# Fitting an antibody Fv to a DUF3781 domain-containing protein

A helix that displays hydrophobic and charged side chains together poses a double problem: a binder must cover the greasy surface without burying unpaired charges. An antibody Fv faced this problem on a DUF3781 domain-containing protein from the Terrabacteria group. All structures and binding outcomes here were computed, not measured.

Target sequence: MNIGDFLNRKLWENDMMSDRVILIDNIDEIHTTEMGADRIRRNLKLENVDVVEYCKDKIMDENCHIYRQGKNWYCEIDSVKITVNYYSYTIITAHIIK

Starting Fv: VH: QVQLVQSGAEVKKPGSSVKVSCKASGYGVDYFLISWVRQAPGQGLEYLGIIALYDGEANYNEKFKGRVTITADKSTSTAYMELSSLRSEDTAVYYCARVQLFPGDTTVNLEVWGQGTMVTVSS VL: DVVMTQSPLSLPVTLGQPASISCRSSQSLDPNSPNTGLYWFQQRPGQSPRRLIYKFSNRSSGVPDRFSGSGSGTDFTLKISRVEAEDVGVYYCMQSNDDSVTFGQGTKLEIK

Numbering is sequential along each chain rather than following an antibody scheme. Binder residues are marked heavy or light, and all others belong to the target. Each step modified the running best, initially the starting Fv.

## CDR-H3 and the N-terminal helix

Step 1 combined heavy L101E with light N97V. The leucine, in CDR-H3, had rested against target L7, K10 and L11, while the asparagine, in CDR-L3, grazed I3. According to the prediction, the variant bound worse than the running best. It could not be placed reliably, but a carboxylate plausibly suited those leucines poorly.

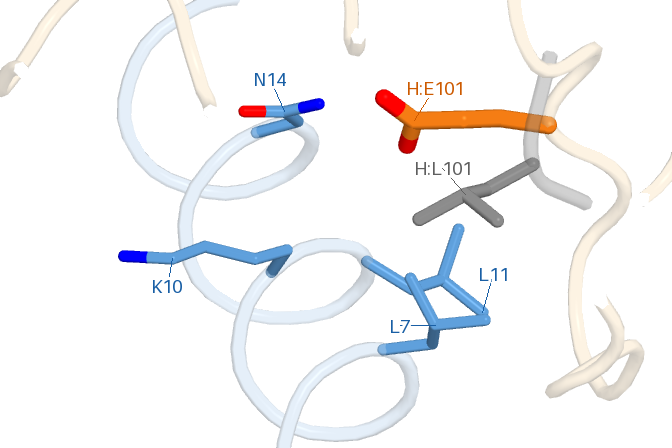
Heavy L101E laid onto the earlier pose, with the old side chain gray, the new one orange and target L7, K10, L11 and N14 blue. Dashes in these pictures mark polar contacts in a single prediction; the description keeps to bonds found in a majority of the models.

Step 2 made heavy F102R/P103F, where both old residues only brushed target L11. This variant was a stronger predicted binder and became the running best. The arginine lay against N26 and Y89 and formed a salt bridge with E29. The phenylalanine settled among L11, W12, I22, R68, W73 and Y86. Charge pairing and filling a largely hydrophobic pocket could each have helped.

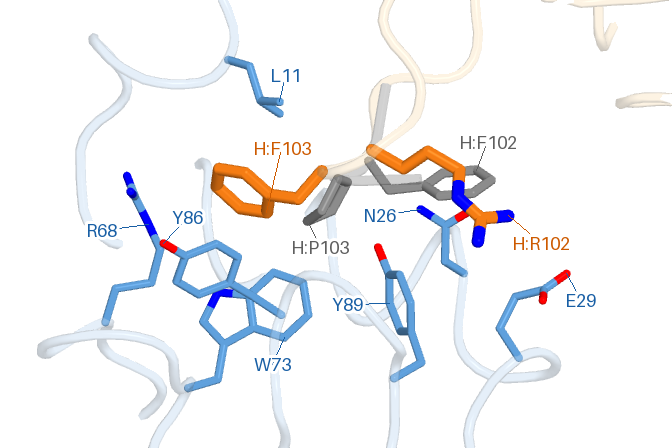
Heavy F102R/P103F near target L11, E29, W73 and Y86, with the old binder laid onto the new pose.

Step 3 paired heavy R102E with light D98E. The arginine had bridged to target E29, and the aspartate's backbone had hydrogen-bonded to I3. Our model suggested that the replacements hindered recognition. Light E98 added a backbone bond to G4, but heavy E102 merely skimmed L11, probably repelled by E29.

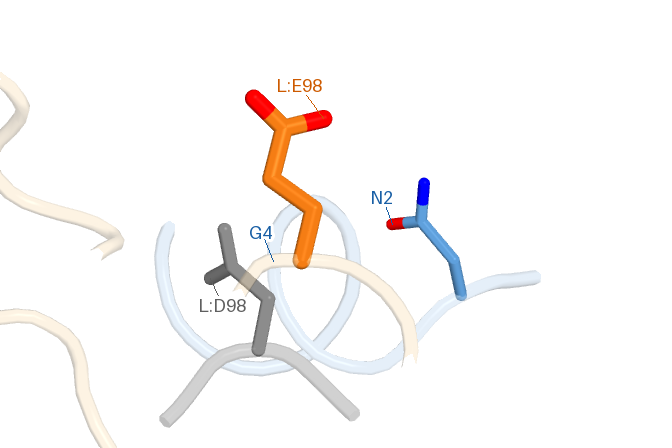
Light D98E beside target N2 and G4.

## Across the heavy-chain loops

Step 4 introduced heavy Y31T/Y54E/T106Y. Heavy Y31 had contacted target N14, D15, M17 and S18, heavy Y54 had met K10 and N14, and heavy T106 had touched N8. With these in place, predicted binding was weaker than for the running best. The new tyrosine reached L11, but the threonine and glutamate made little contact and the E29 salt bridge disappeared, losses that likely outweighed the gain.

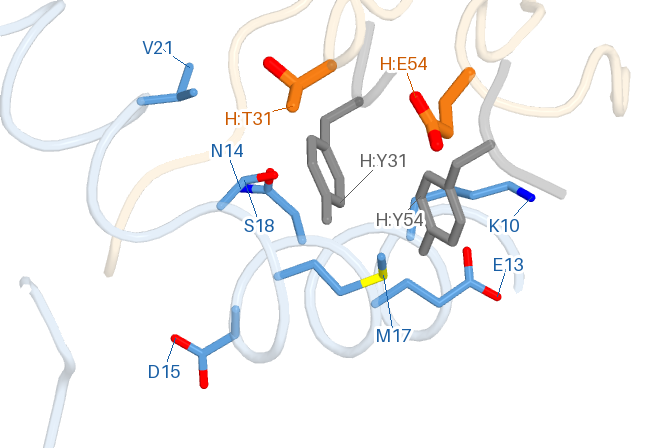
Heavy Y31T/Y54E near target K10, N14, D15 and M17.

Step 5 made heavy R102P/F103P/T106I, at residues facing target E29, the W73 pocket and N8, respectively. The variant was predicted to bind worse than the running best. Isoleucine touched L7 and N8, but neither proline held a steady contact, which probably explained the decline.

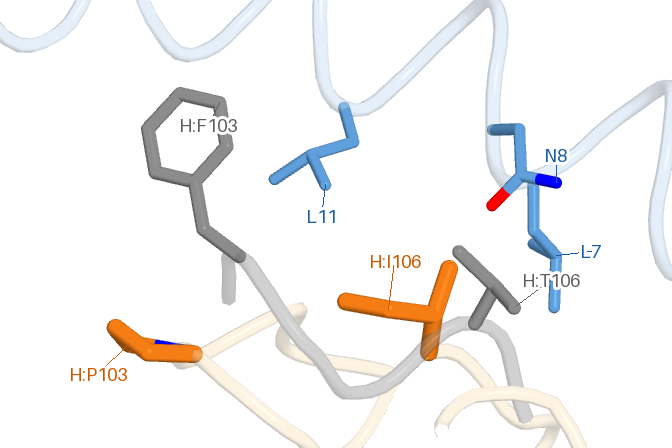
Heavy F103P/T106I near target L7, N8 and L11, with the old binder laid onto the new pose.

Step 6 combined heavy L101V/R102Y with light D99T. The leucine had touched target L11, the arginine had paired with E29, and the aspartate had grazed N2 and I3. The result was a weaker predicted binder than the running best. Valine met L7 instead, while tyrosine kept N26 and Y89 without the salt bridge, suggesting that packing there could not substitute for charge.

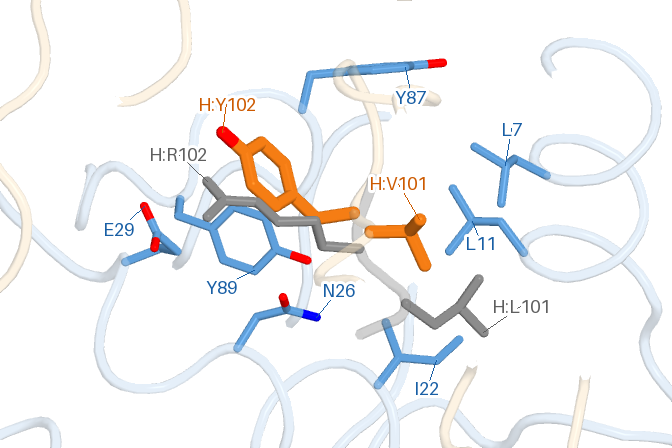
Heavy L101V/R102Y near target L7, L11, N26, E29 and Y89.

## CDR-L3 and the CDR-H2 edge

Step 7 joined heavy F32W to light D98N/S100L. The phenylalanine had no stable target contact, the aspartate bonded to the backbone of I3, and the serine brushed that residue. Our model suggested that the set enhanced recognition, and it was carried forward. Light N98 made backbone bonds to I3 and G4, and heavy Y47 and heavy N59 closed against I3. Tryptophan and leucine added no contacts of their own, so the benefit may have been indirect.

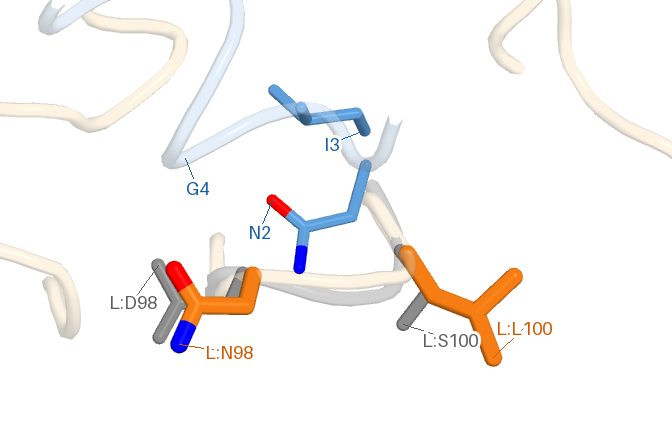
Light D98N/S100L beside target N2, I3 and G4.

Step 8 introduced heavy Y54K/E111S and light S33D. Of the old residues, only the tyrosine had engaged the target, hydrogen-bonding to E13. With these replacements, predicted binding was stronger, and the variant became the running best. Lysine lay along D15 and M16, while the other new residues stayed clear of the target. Heavy Y31 and heavy D55 also reached M16, and the latter no longer crowded E13, plausibly easing repulsion between carboxylates.

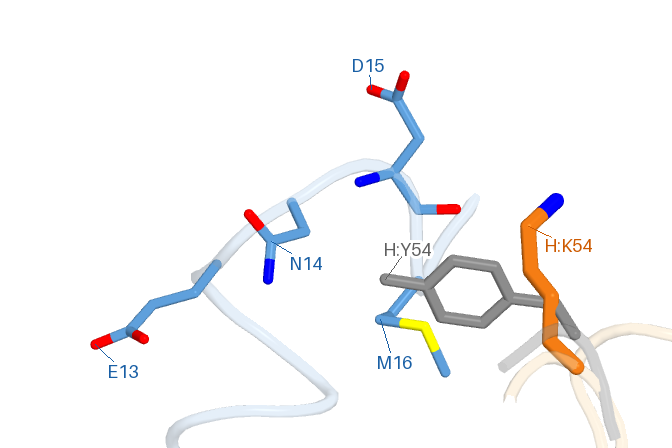
Heavy Y54K near target E13, N14, D15 and M16.

Step 9 made heavy G28S and light N97S/N98D. The glycine had skimmed target V21, light N97 had grazed I3 and G4, and light N98 had bonded to their backbone. According to the prediction, the variant bound worse than the running best. The serines remained marginal, and the aspartate gained N2 but released G4, a possible cause, although it retained the G4 bond in other designs.

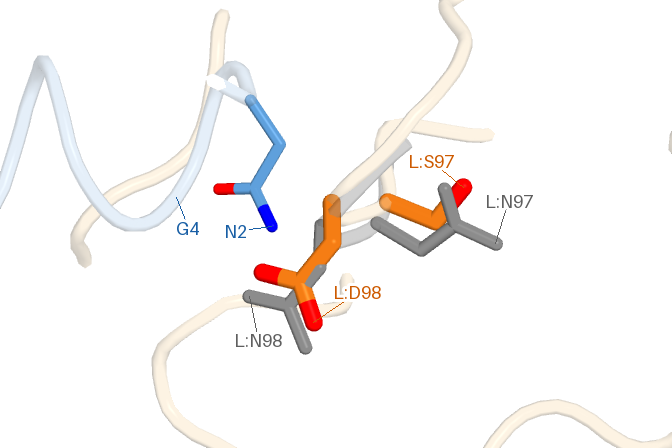
Light N97S/N98D beside target N2 and G4.

## The aromatic pocket and the light-chain rim

Step 10 combined heavy K54R/F103P with light N98D. The old residues had contacted target D15 and M16, the pocket, and I3 and G4, respectively. This was a far weaker predicted binder than the running best. Proline reached only Y86 and Y87, and the M16 contacts vanished, while the light-chain backbone bonds survived. The emptied pocket was a likely contributor.

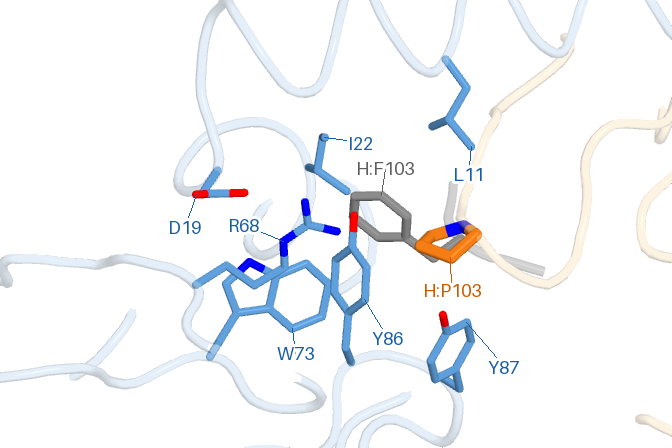
Heavy F103P among target L11, I22, R68, W73, Y86 and Y87.

Step 11 made heavy Y31V/R102L and light N98E. The tyrosine had covered target M16, M17, S18 and V21, the arginine had engaged N26, E29 and Y89, and the asparagine had bonded to I3 and G4. Our model suggested that the set greatly hindered recognition. Glutamate preserved the backbone bonds, but valine touched only N14 and S18, and leucine only Y89. Lost aromatic coverage and lost polar bonds probably both mattered.

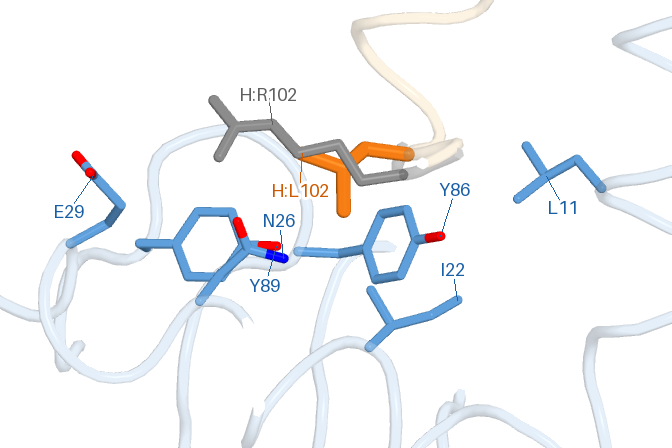
Heavy R102L near target N26, E29 and Y89.

Step 12 introduced heavy V29A and light N35S/D99Y. The valine had lacked a lasting target contact, the asparagine had hydrogen-bonded to N8, and the aspartate had brushed N2 and I3. With these in place, predicted binding was about the same as for the running best, which was retained. Serine lost the N8 bond while tyrosine leaned on N2, changes that were perhaps minor or offsetting.

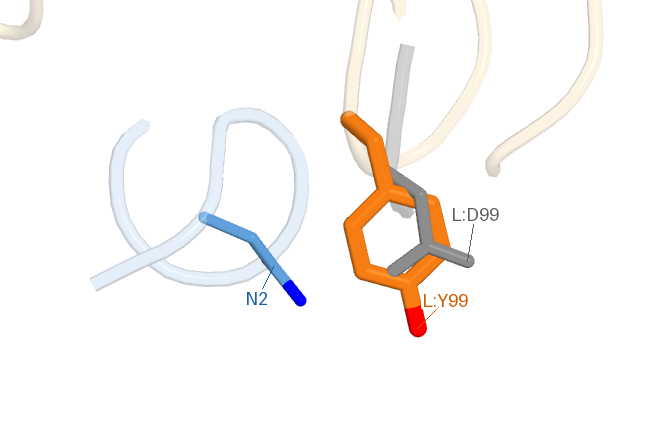
Light D99Y beside target N2.

Step 13 made heavy R102P/F103P, replacing the partner of target E29 and the occupant of the pocket. The variant was predicted to bind far worse than the running best. The prolines touched only Y86, Y87 and Y89. With nothing else replaced, this pair accounted for the loss, likely through missing side-chain contacts and perhaps a constrained backbone.

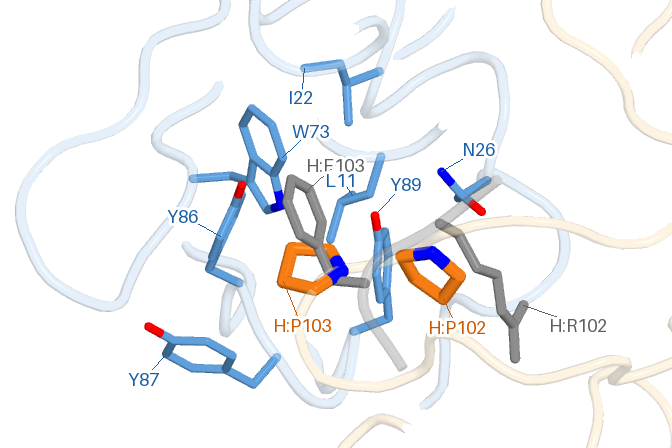
Heavy R102P/F103P near target N26, W73, Y86, Y87 and Y89.

Step 14 made light N35S/L100S, where asparagine had bonded to target N8 and leucine had grazed I3. The variant was a weaker predicted binder than the running best. Both serines made only glancing contact, and heavy Y47 left I3. Because light N35S had been tolerated in step 12, albeit in different company, the leucine may have been supporting its neighbors.

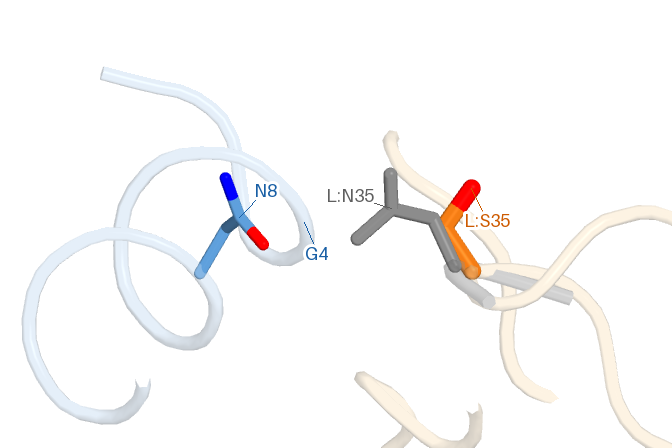
Light N35S beside target G4 and N8.

Step 15 combined heavy K54Y/F103P with light N98D, at residues that had met target D15 and M16, the pocket, and I3 and G4. Our model suggested that recognition suffered greatly. Tyrosine regained its E13 bond, but proline reached only Y86 and Y87, and heavy D55 again approached E13. As in step 10, a vacant pocket and renewed repulsion were plausible causes.

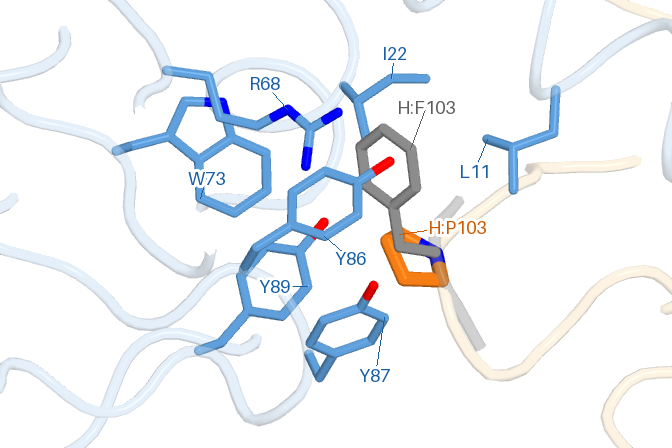
Heavy F103P among target L11, I22, R68, W73, Y86 and Y87.

## Around the target's N-terminus

Step 16 introduced heavy E57D/T106Y/V108A. The glutamate had bridged to target R9 and K10, the threonine had touched L7 and L11 and bonded to N8, and the valine had skimmed I3 and L7. With these in place, predicted binding was weaker than for the running best. Aspartate kept the salt bridges, but tyrosine lay against G4, N8 and L11 without the hydrogen bond, and contacts with M16 were lost. The ring may have been too bulky.

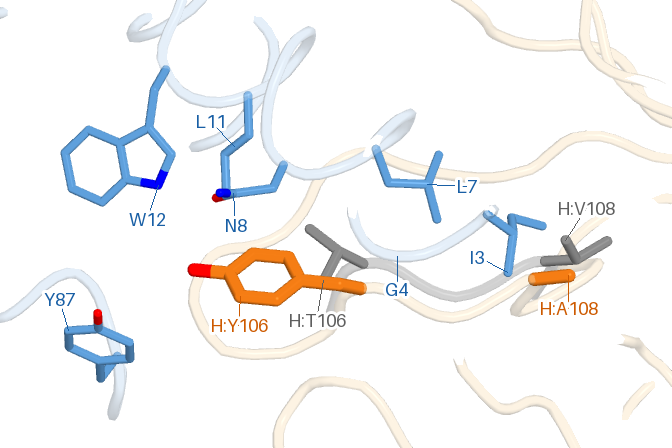
Heavy T106Y/V108A near target I3, G4, L7, N8 and L11.

Step 17 made heavy N59F/R102Y and light N35Y. Heavy N59 had touched target F6 and bonded to the M1 backbone, heavy R102 had bonded to N26 and E29, and light N35 to N8. According to the prediction, the variant bound far worse than the running best. Light Y35 kept its bond, phenylalanine spread over M1, N2, I3 and F6, and heavy Y102 met Y87 and Y89. Broader packing apparently could not repay the lost polar bonds.

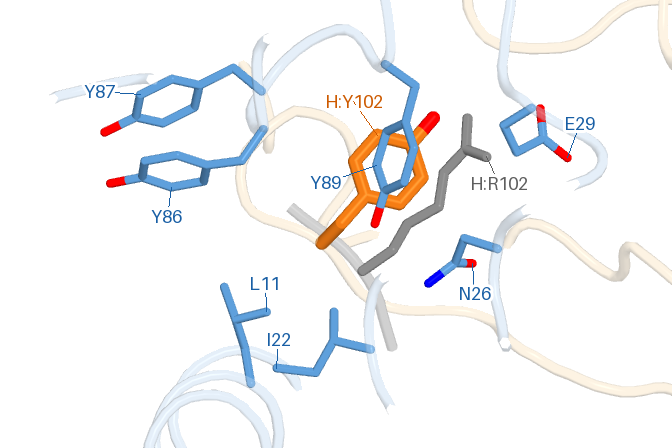
Heavy R102Y near target N26, E29, Y87 and Y89.

Step 18 combined heavy D55N/N59G with light Y54W. The aspartate had paired with target K10, the asparagine had held M1 and F6, and the framework tyrosine had hydrogen-bonded to E29. This was a far weaker predicted binder than the running best. None of the new residues made firm contact and the pose shifted, probably because separate polar anchors were removed together.

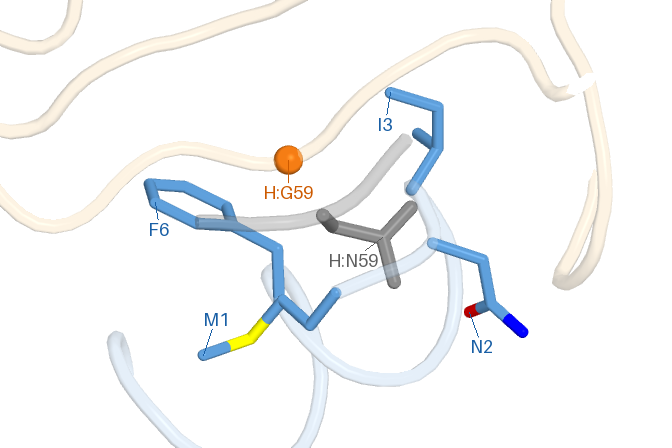
Heavy N59G near target M1, N2, I3 and F6.

## The whole interface

The best design came from step 8 and was predicted to bind far better than the start, with a confidently modelled interface. It carried heavy F32W/Y54K/F102R/P103F/E111S and light S33D/D98N/S100L.

Final Fv: VH: QVQLVQSGAEVKKPGSSVKVSCKASGYGVDYWLISWVRQAPGQGLEYLGIIALKDGEANYNEKFKGRVTITADKSTSTAYMELSSLRSEDTAVYYCARVQLRFGDTTVNLSVWGQGTMVTVSS VL: DVVMTQSPLSLPVTLGQPASISCRSSQSLDPNDPNTGLYWFQQRPGQSPRRLIYKFSNRSSGVPDRFSGSGSGTDFTLKISRVEAEDVGVYYCMQSNNDLVTFGQGTKLEIK

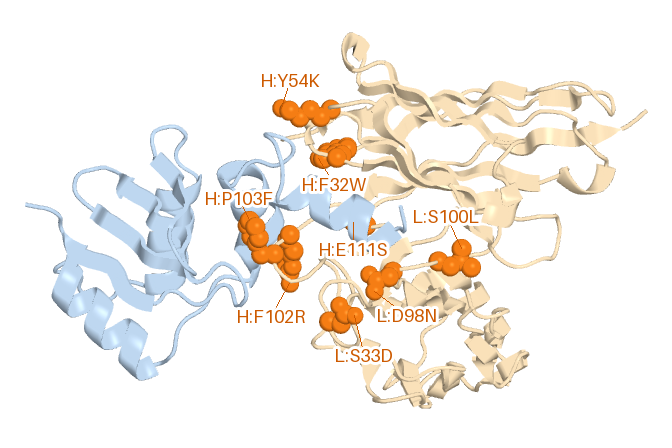
The final complex, with the target pale blue, the binder pale orange and side chains that differ from the start as orange spheres.

The predictions favored a CDR-H3 offering a positive charge to target E29 and an aromatic ring to the pocket around W12 and W73, supplied by heavy R102 and heavy F103. Hydrophobic heavy L101 and small, polar heavy T106 covered the N-terminal helix. Around this core, they favored aromatic heavy Y31 and long-chained heavy K54 near M16, acidic heavy D55 and heavy E57 facing the basic patch at R9 and K10, and hydrogen bonds from heavy N59 and light Y54. Light N98 and light L100 belonged to the preferred set for less evident reasons.

Because replacements came in groups, these individual preferences remained inferences. The predictions argued against proline at the pocket, neutral or acidic replacements for the arginine facing E29, a carboxylate against the helix's leucines, and trading polar anchors for bulk.